The target is a DNA binding domain of the excisionase family.

Target sequence: MDEKLLYRVSDVAACLSLSRTKVYELVRSGTLPSVRIGSTRRVRGADLAAYVDSLERVSAEVLAEAVVAR

Starting antibody Fv, with each chain numbered sequentially: VH: QVQLVQSGGEVKKPGASVKVSCKASGYTDRLQEMSWVRQAPGQGLEWMGWIDKAIDFIKYAQKVQGRVSMTIDTHTSTANMELRSLRSDDTAVYYCAKPREGSGNGFNQYGLDVWGQGTTVTVSS VL: DVVMTQSPLSLPVTLGQPASISCRSSQSLLNSKGNNMLSWFQQRPGQSPRRLIYKASNRDSGVPDRFSGSGSGTDFTLKISRVEAEDVGVYYCMQDLKVPLTFGGGTKVEIK

Predicted starting complex, target first:
Amino acid sequence: MDEKLLYRVSDVAACLSLSRTKVYELVRSGTLPSVRIGSTRRVRGADLAAYVDSLERVSAEVLAEAVVAR
Amino acid sequence: QVQLVQSGGEVKKPGASVKVSCKASGYTDRLQEMSWVRQAPGQGLEWMGWIDKAIDFIKYAQKVQGRVSMTIDTHTSTANMELRSLRSDDTAVYYCAKPREGSGNGFNQYGLDVWGQGTTVTVSS
Amino acid sequence: DVVMTQSPLSLPVTLGQPASISCRSSQSLLNSKGNNMLSWFQQRPGQSPRRLIYKASNRDSGVPDRFSGSGSGTDFTLKISRVEAEDVGVYYCMQDLKVPLTFGGGTKVEIK
Repeated sequence: MDEKLLYRVSDVAACLSLSRTKVYELVRSGTLPSVRIGSTRRVRGADLAAYVDSLERVSAEVLAEAVVAR
Repeated sequence: QVQLVQSGGEVKKPGASVKVSCKASGYTDRLQEMSWVRQAPGQGLEWMGWIDKAIDFIKYAQKVQGRVSMTIDTHTSTANMELRSLRSDDTAVYYCAKPREGSGNGFNQYGLDVWGQGTTVTVSS
Repeated sequence: DVVMTQSPLSLPVTLGQPASISCRSSQSLLNSKGNNMLSWFQQRPGQSPRRLIYKASNRDSGVPDRFSGSGSGTDFTLKISRVEAEDVGVYYCMQDLKVPLTFGGGTKVEIK
């Protein structure tokens, strides 16, 4: 598994299986912290992991009722 | 402080294209993001799209998807919005707007607090 | 898309009296940090919009303290404690929690 210290927004989208628009919303709101390097922005790997850890888990029973193909 | 100065008004025929430019001036870093908002005569504000070069992100409003292009030239600090295949209901004042420049690592700028003066585009035959 | 609904559409006010403008969103505007991602704008006749309030209740620099914002979740209010002649114009709320950004339909404030 390839782990980076800094991620591009496109990398974050791939890692989280989210759209680029959704990742942009998270970064813009500050929900997913970002840092500036020159004229670009990146997401720190530690902050990405912390974001994932902050998500609520759902039970297998609730997930089975969702009927969502993944 | 940061100011946004837009290109002058234009009269166009249906089917033509228009390019509205927006130059950032004042004390600021290189221009990295811009939103475009339009206002038809006597109507409210309508968001047209967003370009953010810092994170390589562009999103257009669905109503204009396929007819609009937004770019930023960081060398000249100039944003451009091109609207193609103009129709009479594209007659509006077009604004560029962006969040105020944050301090430090402040990507958390909210809203649209710097606005250009507006560019009137009239589409008539 | 998040639908923003303003009321009233037209608000004639006597000079020196208070004014109140309502904005409702089709979904909560609270972000994960507890901030309401709602802004208020003023557009005077013939001018560009000017932001007055951000994050529902924070006044921008240079905005007179007679302007105040309140509300949370889906219901928001802009108040002008004493309307002055320079307050004539159209007021818009805007959400910036979700893309696309969306505006309310506007409230025209005028002196009667």

All structures and binding effects here are model predictions, not experimental findings.

The first round combined heavy N105G with light K33R, and the predicted interaction roughly matched that of the starting design. Light Lys33 had hydrogen-bonded to the backbone of target Gly30; arginine kept that bond and reached target Thr31 and Pro33. Heavy Asn105 had only grazed the target, but nearby heavy Phe107 lost packing, so gains and losses may have cancelled. The starting design remained the current lead.

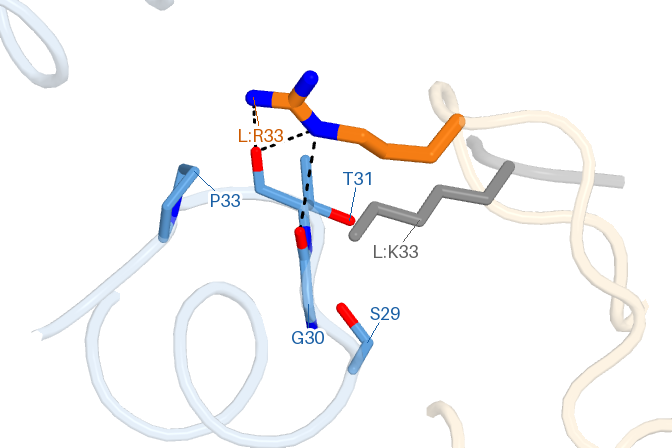
Light K33R near target Gly30, Thr31 and Pro33, with the old side chain gray, the new one orange and target residues blue. Each close-up shows one of several predicted models, with close polar atoms joined by dashes; the text counts only contacts that most of the models share.

Under heavy D29E and D52Y, predicted affinity went down, and both were dropped. Heavy Asp29 had formed a salt bridge with target Arg36, while heavy Asp52 had hydrogen-bonded to and packed against target Tyr24. The variant could not be placed reliably. A bulky ring may have crowded Tyr24, but the changes were not separated.

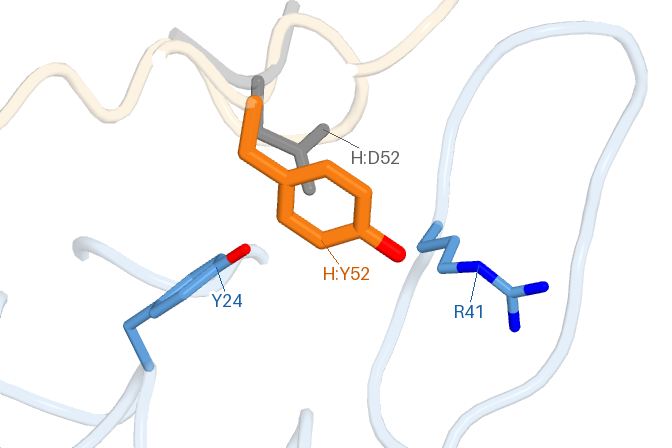
Heavy D52Y laid onto the earlier pose, beside target Tyr24 and Arg41.

Heavy F57I with light D96N was predicted to be worse than the current lead and was discarded. Heavy Phe57 had rested against target Thr21 and Tyr24, and light Asp96 had made a salt bridge with target Arg28. The pair removed both a ring and a charge, and no dependable pose emerged.

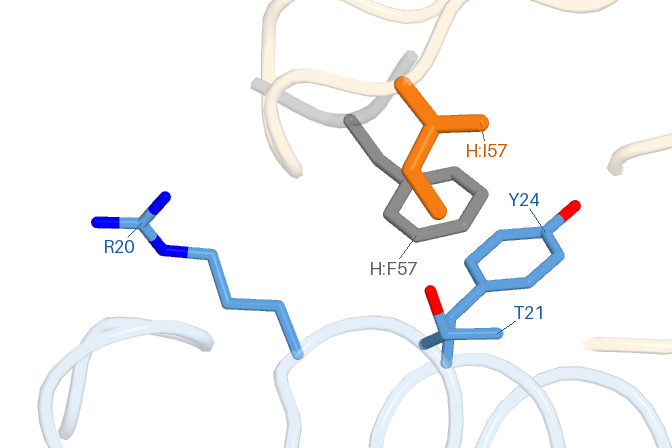
Heavy F57I beside target Arg20, Thr21 and Tyr24.

Heavy A54S with light K98H seemed to leave predicted affinity intact. Histidine removed the like-charge pairing of light Lys98 with target Lys22, but heavy Ser54 lacked the backbone hydrogen bond that alanine had made to target Arg41. One effect may have offset the other, and the lead was unchanged.

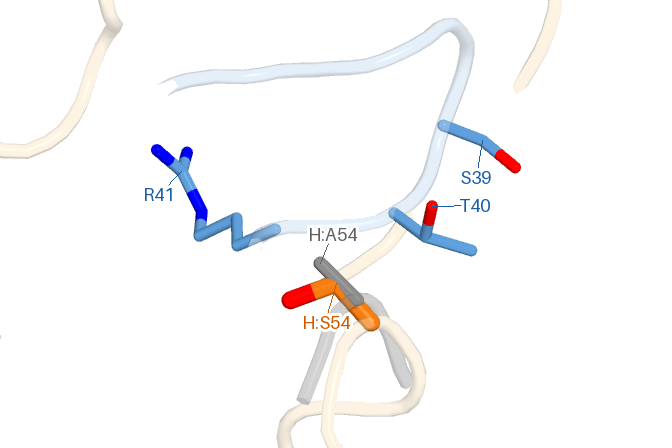
Heavy A54S beside target Ser39, Thr40 and Arg41.

The predicted effect of heavy F57I alone was detrimental, and it was rejected. Again the pose was uncertain, so this change sufficed for a loss without light D96N. Branched isoleucine probably could not reproduce the flat ring's packing on target Thr21 and Tyr24.

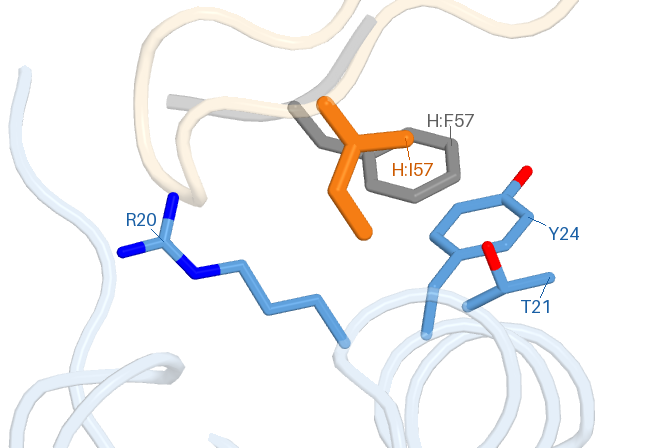
Heavy F57I on its own, near target Arg20, Thr21 and Tyr24.

Heavy A54S with D56E had a positive effect on computed binding and became the current lead. This time heavy Ser54 kept the backbone bond to target Arg41 and packed against it. Heavy Asp56 had made a backbone hydrogen bond to target Arg20, whereas the longer glutamate formed a salt bridge with target Arg42. Target Arg28 also traded light Asp96 for heavy Glu33 and Asp52 as charge partners. Glutamate's reach was a plausible cause, though it was not tested alone.

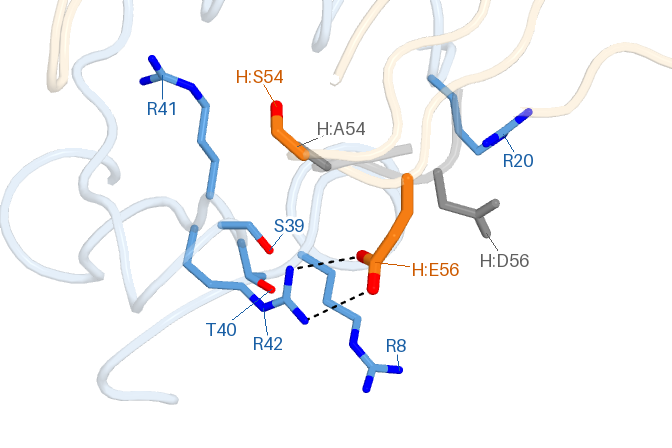
Heavy A54S and D56E among target Arg8, Arg20, Ser39, Arg41 and Arg42.

Carrying heavy N108G and Q109Y, the binder was predicted to interact about as strongly as the current lead, which stayed. Heavy Gln109 had made a backbone hydrogen bond to target Arg28, which the tyrosine merely brushed. Glycine at heavy 108 gave up only a marginal contact.

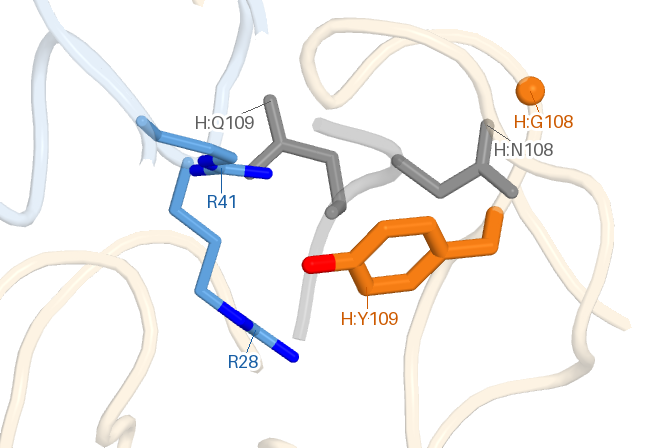
Heavy Q109Y and N108G near target Arg28 and Arg41, with the old binder laid onto the new pose.

Under heavy S54G and G106T with light L97M and V99F, predicted affinity fell, and the set was dropped. Light Val99 had packed on target Thr21; phenylalanine lay against target Tyr24, Glu25 and Arg28 instead. The pose shifted, heavy Gly54 lost the backbone bond to target Arg41, and heavy Trp50 and Asp52 lost their hydrogen bonds to target Tyr24. The other changed residues stayed peripheral. The larger ring or the flexible glycine could have unsettled the fit.

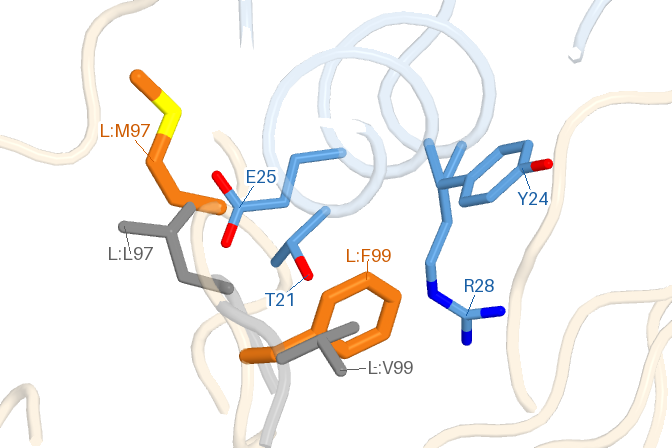
Light V99F and L97M near target Thr21, Tyr24, Glu25 and Arg28.

Heavy I55L came out better than the current lead in the prediction and was carried forward. Leucine packed on the same target residues as isoleucine: Val9, Tyr24, Val27 and Arg41. Its branch lies farther from the backbone and may have suited this largely hydrophobic patch better, though the contacts alone did not explain the gain.

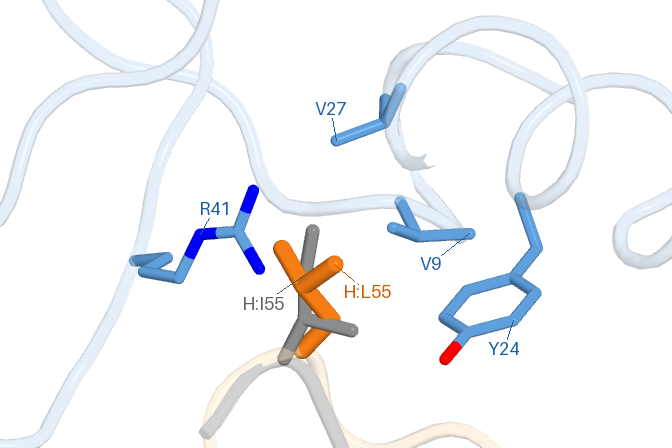
Heavy I55L against target Val9, Tyr24, Val27 and Arg41.

Heavy D52L and G106Y with light K98N and V99N seemed to diminish predicted affinity sharply, and none was kept. No reliable pose was found. Leucine could not supply the hydrogen bond from heavy Asp52 to target Tyr24, and polar asparagine replaced light Val99 where it had packed on target Thr21. Either could have mattered, as could the added bulk at heavy 106.

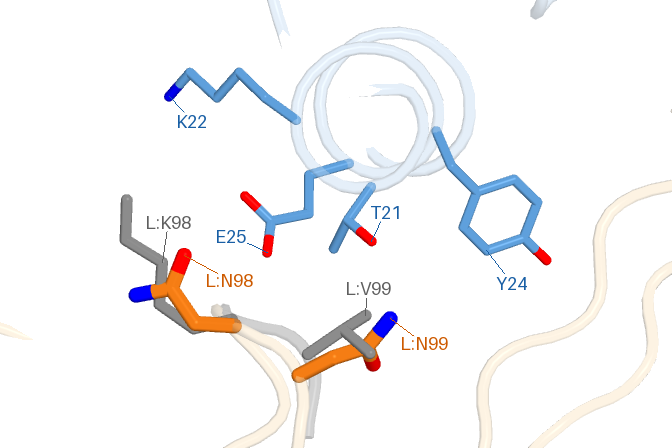
Light V99N and K98N laid onto the earlier pose, near target Thr21, Lys22, Tyr24 and Glu25.

The predicted effect of heavy F57N with K59S was strongly detrimental, so the lead stood. Heavy Asn57 still touched target Tyr24 but lost the ring's packing on target Thr21, while heavy 59 was marginal either way. Hydrogen bonds to target Arg28 and Thr31 also disappeared. Together with the isoleucine result, this suggested that heavy 57 needed a broad aromatic face.

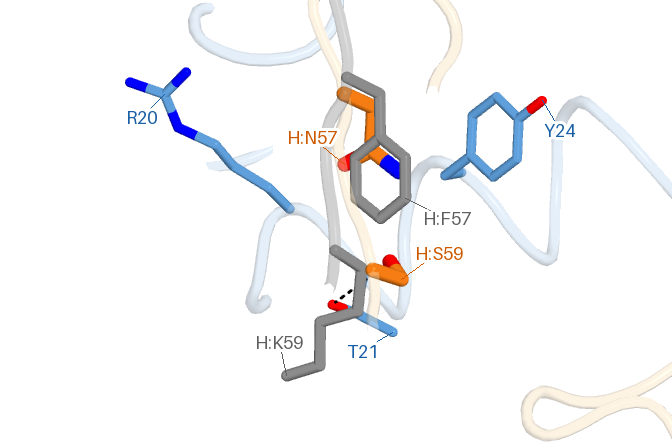
Heavy F57N and K59S near target Arg20, Thr21 and Tyr24.

Heavy M34I with light K33L had a negative effect on modelled binding and was set aside. In the current lead, light Lys33 had hydrogen-bonded to the backbone of target Ser29, which a leucine side chain cannot do. Heavy 34 made no lasting contact with the target, so the lost donor was the likelier cause, consistent with arginine having been tolerated.

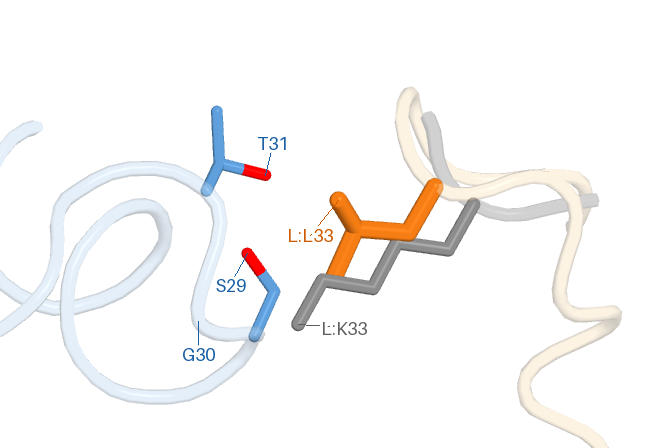
Light K33L beside target Ser29, Gly30 and Thr31.

Carrying heavy W50M and Q109T, the binder formed a stronger predicted interaction and became the current lead. Heavy Trp50 had hydrogen-bonded to target Tyr24 and packed on both it and Arg28; methionine kept only the Tyr24 packing. Heavy Thr109 lost glutamine's backbone bond to target Arg28. These losses did not explain the gain, although a flexible methionine may have eased crowding.

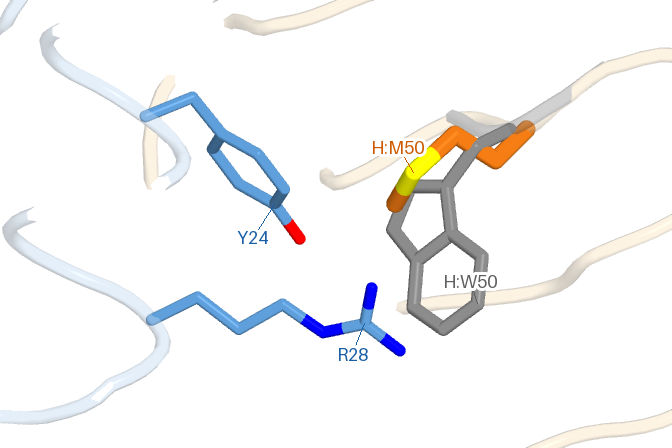
Heavy W50M beside target Tyr24 and Arg28.

Under heavy S103G and light N31S, predicted affinity held steady, and neither was adopted. Neither position engaged the target consistently before or after, which probably explained the indifference.

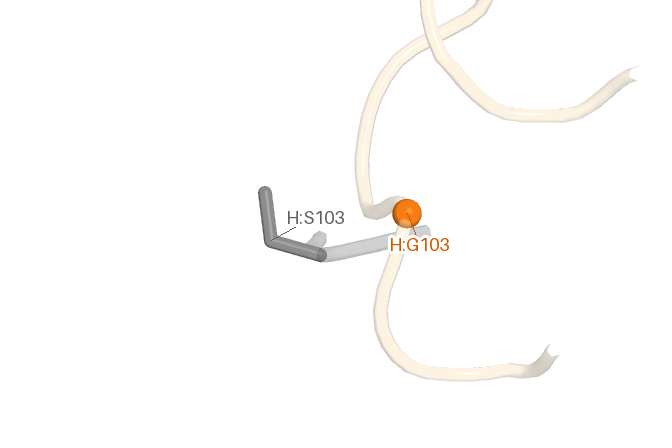
Heavy S103G, with the old binder laid onto the new pose and no target residue close enough to draw.

Heavy E56P with F107L was computed to be worse than the current lead and was discarded. Heavy Glu56 had by then bridged target Arg8 and Arg42. Proline lost those salt bridges and the backbone bond to target Arg20, and heavy Asp52 let go of target Tyr24. Heavy 107 had no stable contact in either form, pointing toward the uncharged, rigid proline.

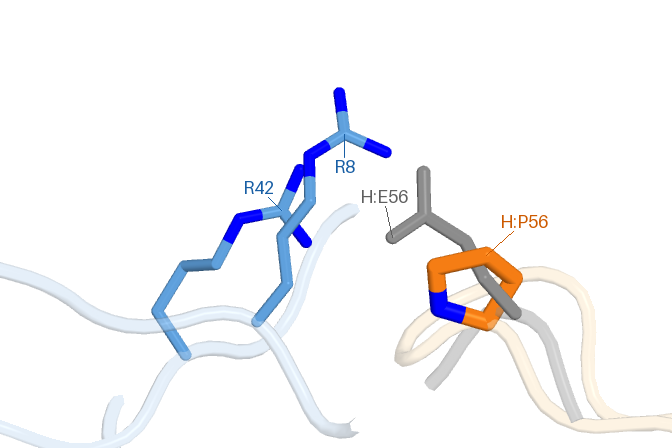
Heavy E56P near target Arg8 and Arg42.

Heavy M50W with E56D seemed to diminish predicted affinity, so these reversions were dropped. Tryptophan regained its hydrogen bond to target Tyr24, but the shorter aspartate reached only target Arg42 and lost Arg8. This supported glutamate's length being useful, although tryptophan could have shared the blame.

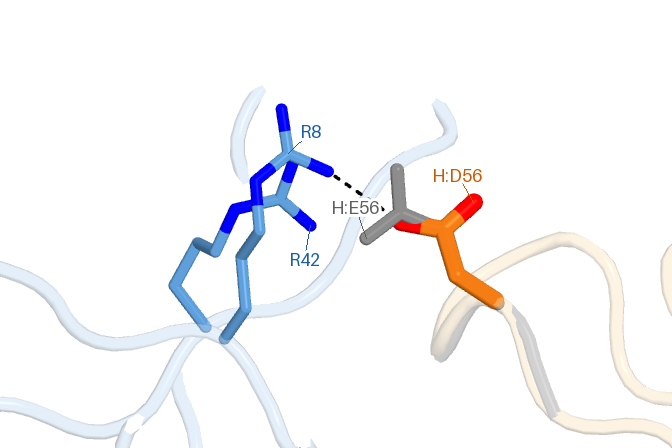
Heavy E56D near target Arg8 and Arg42.

The predicted effect of heavy N108D, T109Y and Y110M with light L101G was favorable, and all were kept. Where threonine had only skimmed target Arg28, heavy Tyr109 packed on it and hydrogen-bonded to it, as suits an aromatic ring beside a guanidinium group. Heavy Asp108 grazed target Ser29, and light Asp96 swapped its salt bridge to target Arg28 for a backbone bond. Tyrosine at heavy 109 had brought no gain earlier, so its surroundings probably mattered; trimming heavy Tyr110 and light Leu101, both formerly near that arginine, may have made room.

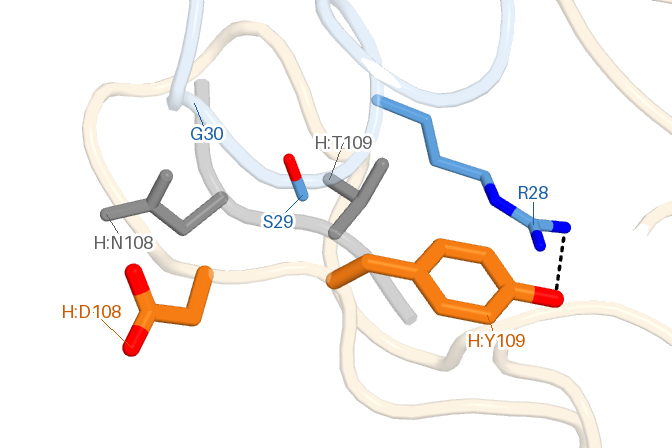
Heavy T109Y and N108D near target Arg28, Ser29 and Gly30.

This design was the best overall, predicted to bind far better than the start and with a confidently modelled interface. It carried heavy W50M, A54S, I55L, D56E, N108D, Q109Y and Y110M, and light L101G.

Final sequence: VH: QVQLVQSGGEVKKPGASVKVSCKASGYTDRLQEMSWVRQAPGQGLEWMGMIDKSLEFIKYAQKVQGRVSMTIDTHTSTANMELRSLRSDDTAVYYCAKPREGSGNGFDYMGLDVWGQGTTVTVSS VL: DVVMTQSPLSLPVTLGQPASISCRSSQSLLNSKGNNMLSWFQQRPGQSPRRLIYKASNRDSGVPDRFSGSGSGTDFTLKISRVEAEDVGVYYCMQDLKVPGTFGGGTKVEIK

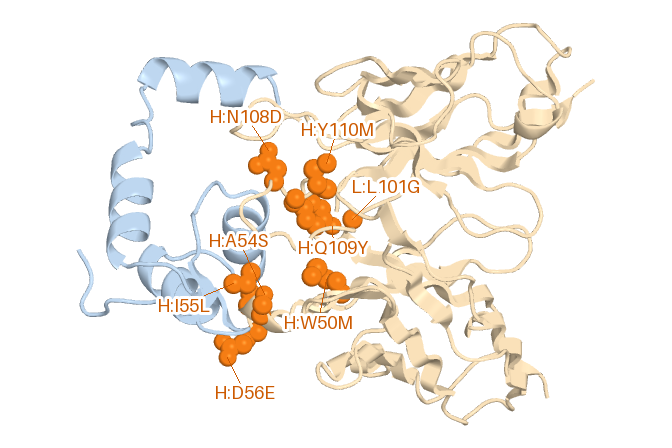
The final complex, with the target pale blue, the binder pale orange and side chains that differ from the start as orange spheres.

The predictions favored an interface built on heavy CDR2 around target Tyr24: flexible methionine at heavy 50, hydrogen-bonding aspartate at 52, leucine at 55 and aromatic phenylalanine at 57. For the target's arginines, they favored a backbone bond from heavy Ser54 to Arg41, a long acidic side chain at heavy 56 for Arg8 and Arg42, and tyrosine at heavy 109 against Arg28, given suitable neighbors. On the light chain, they favored lysine or arginine at 33 for the target backbone around Ser29 and Gly30, and compact valine at 99 against target Thr21.

The clearest thing to avoid was losing the ring at heavy 57. Large nonpolar or aromatic residues at heavy 52, proline or aspartate at heavy 56, leucine at light 33, and phenylalanine or asparagine at light 99 also accompanied weaker predicted binding, though always alongside other changes.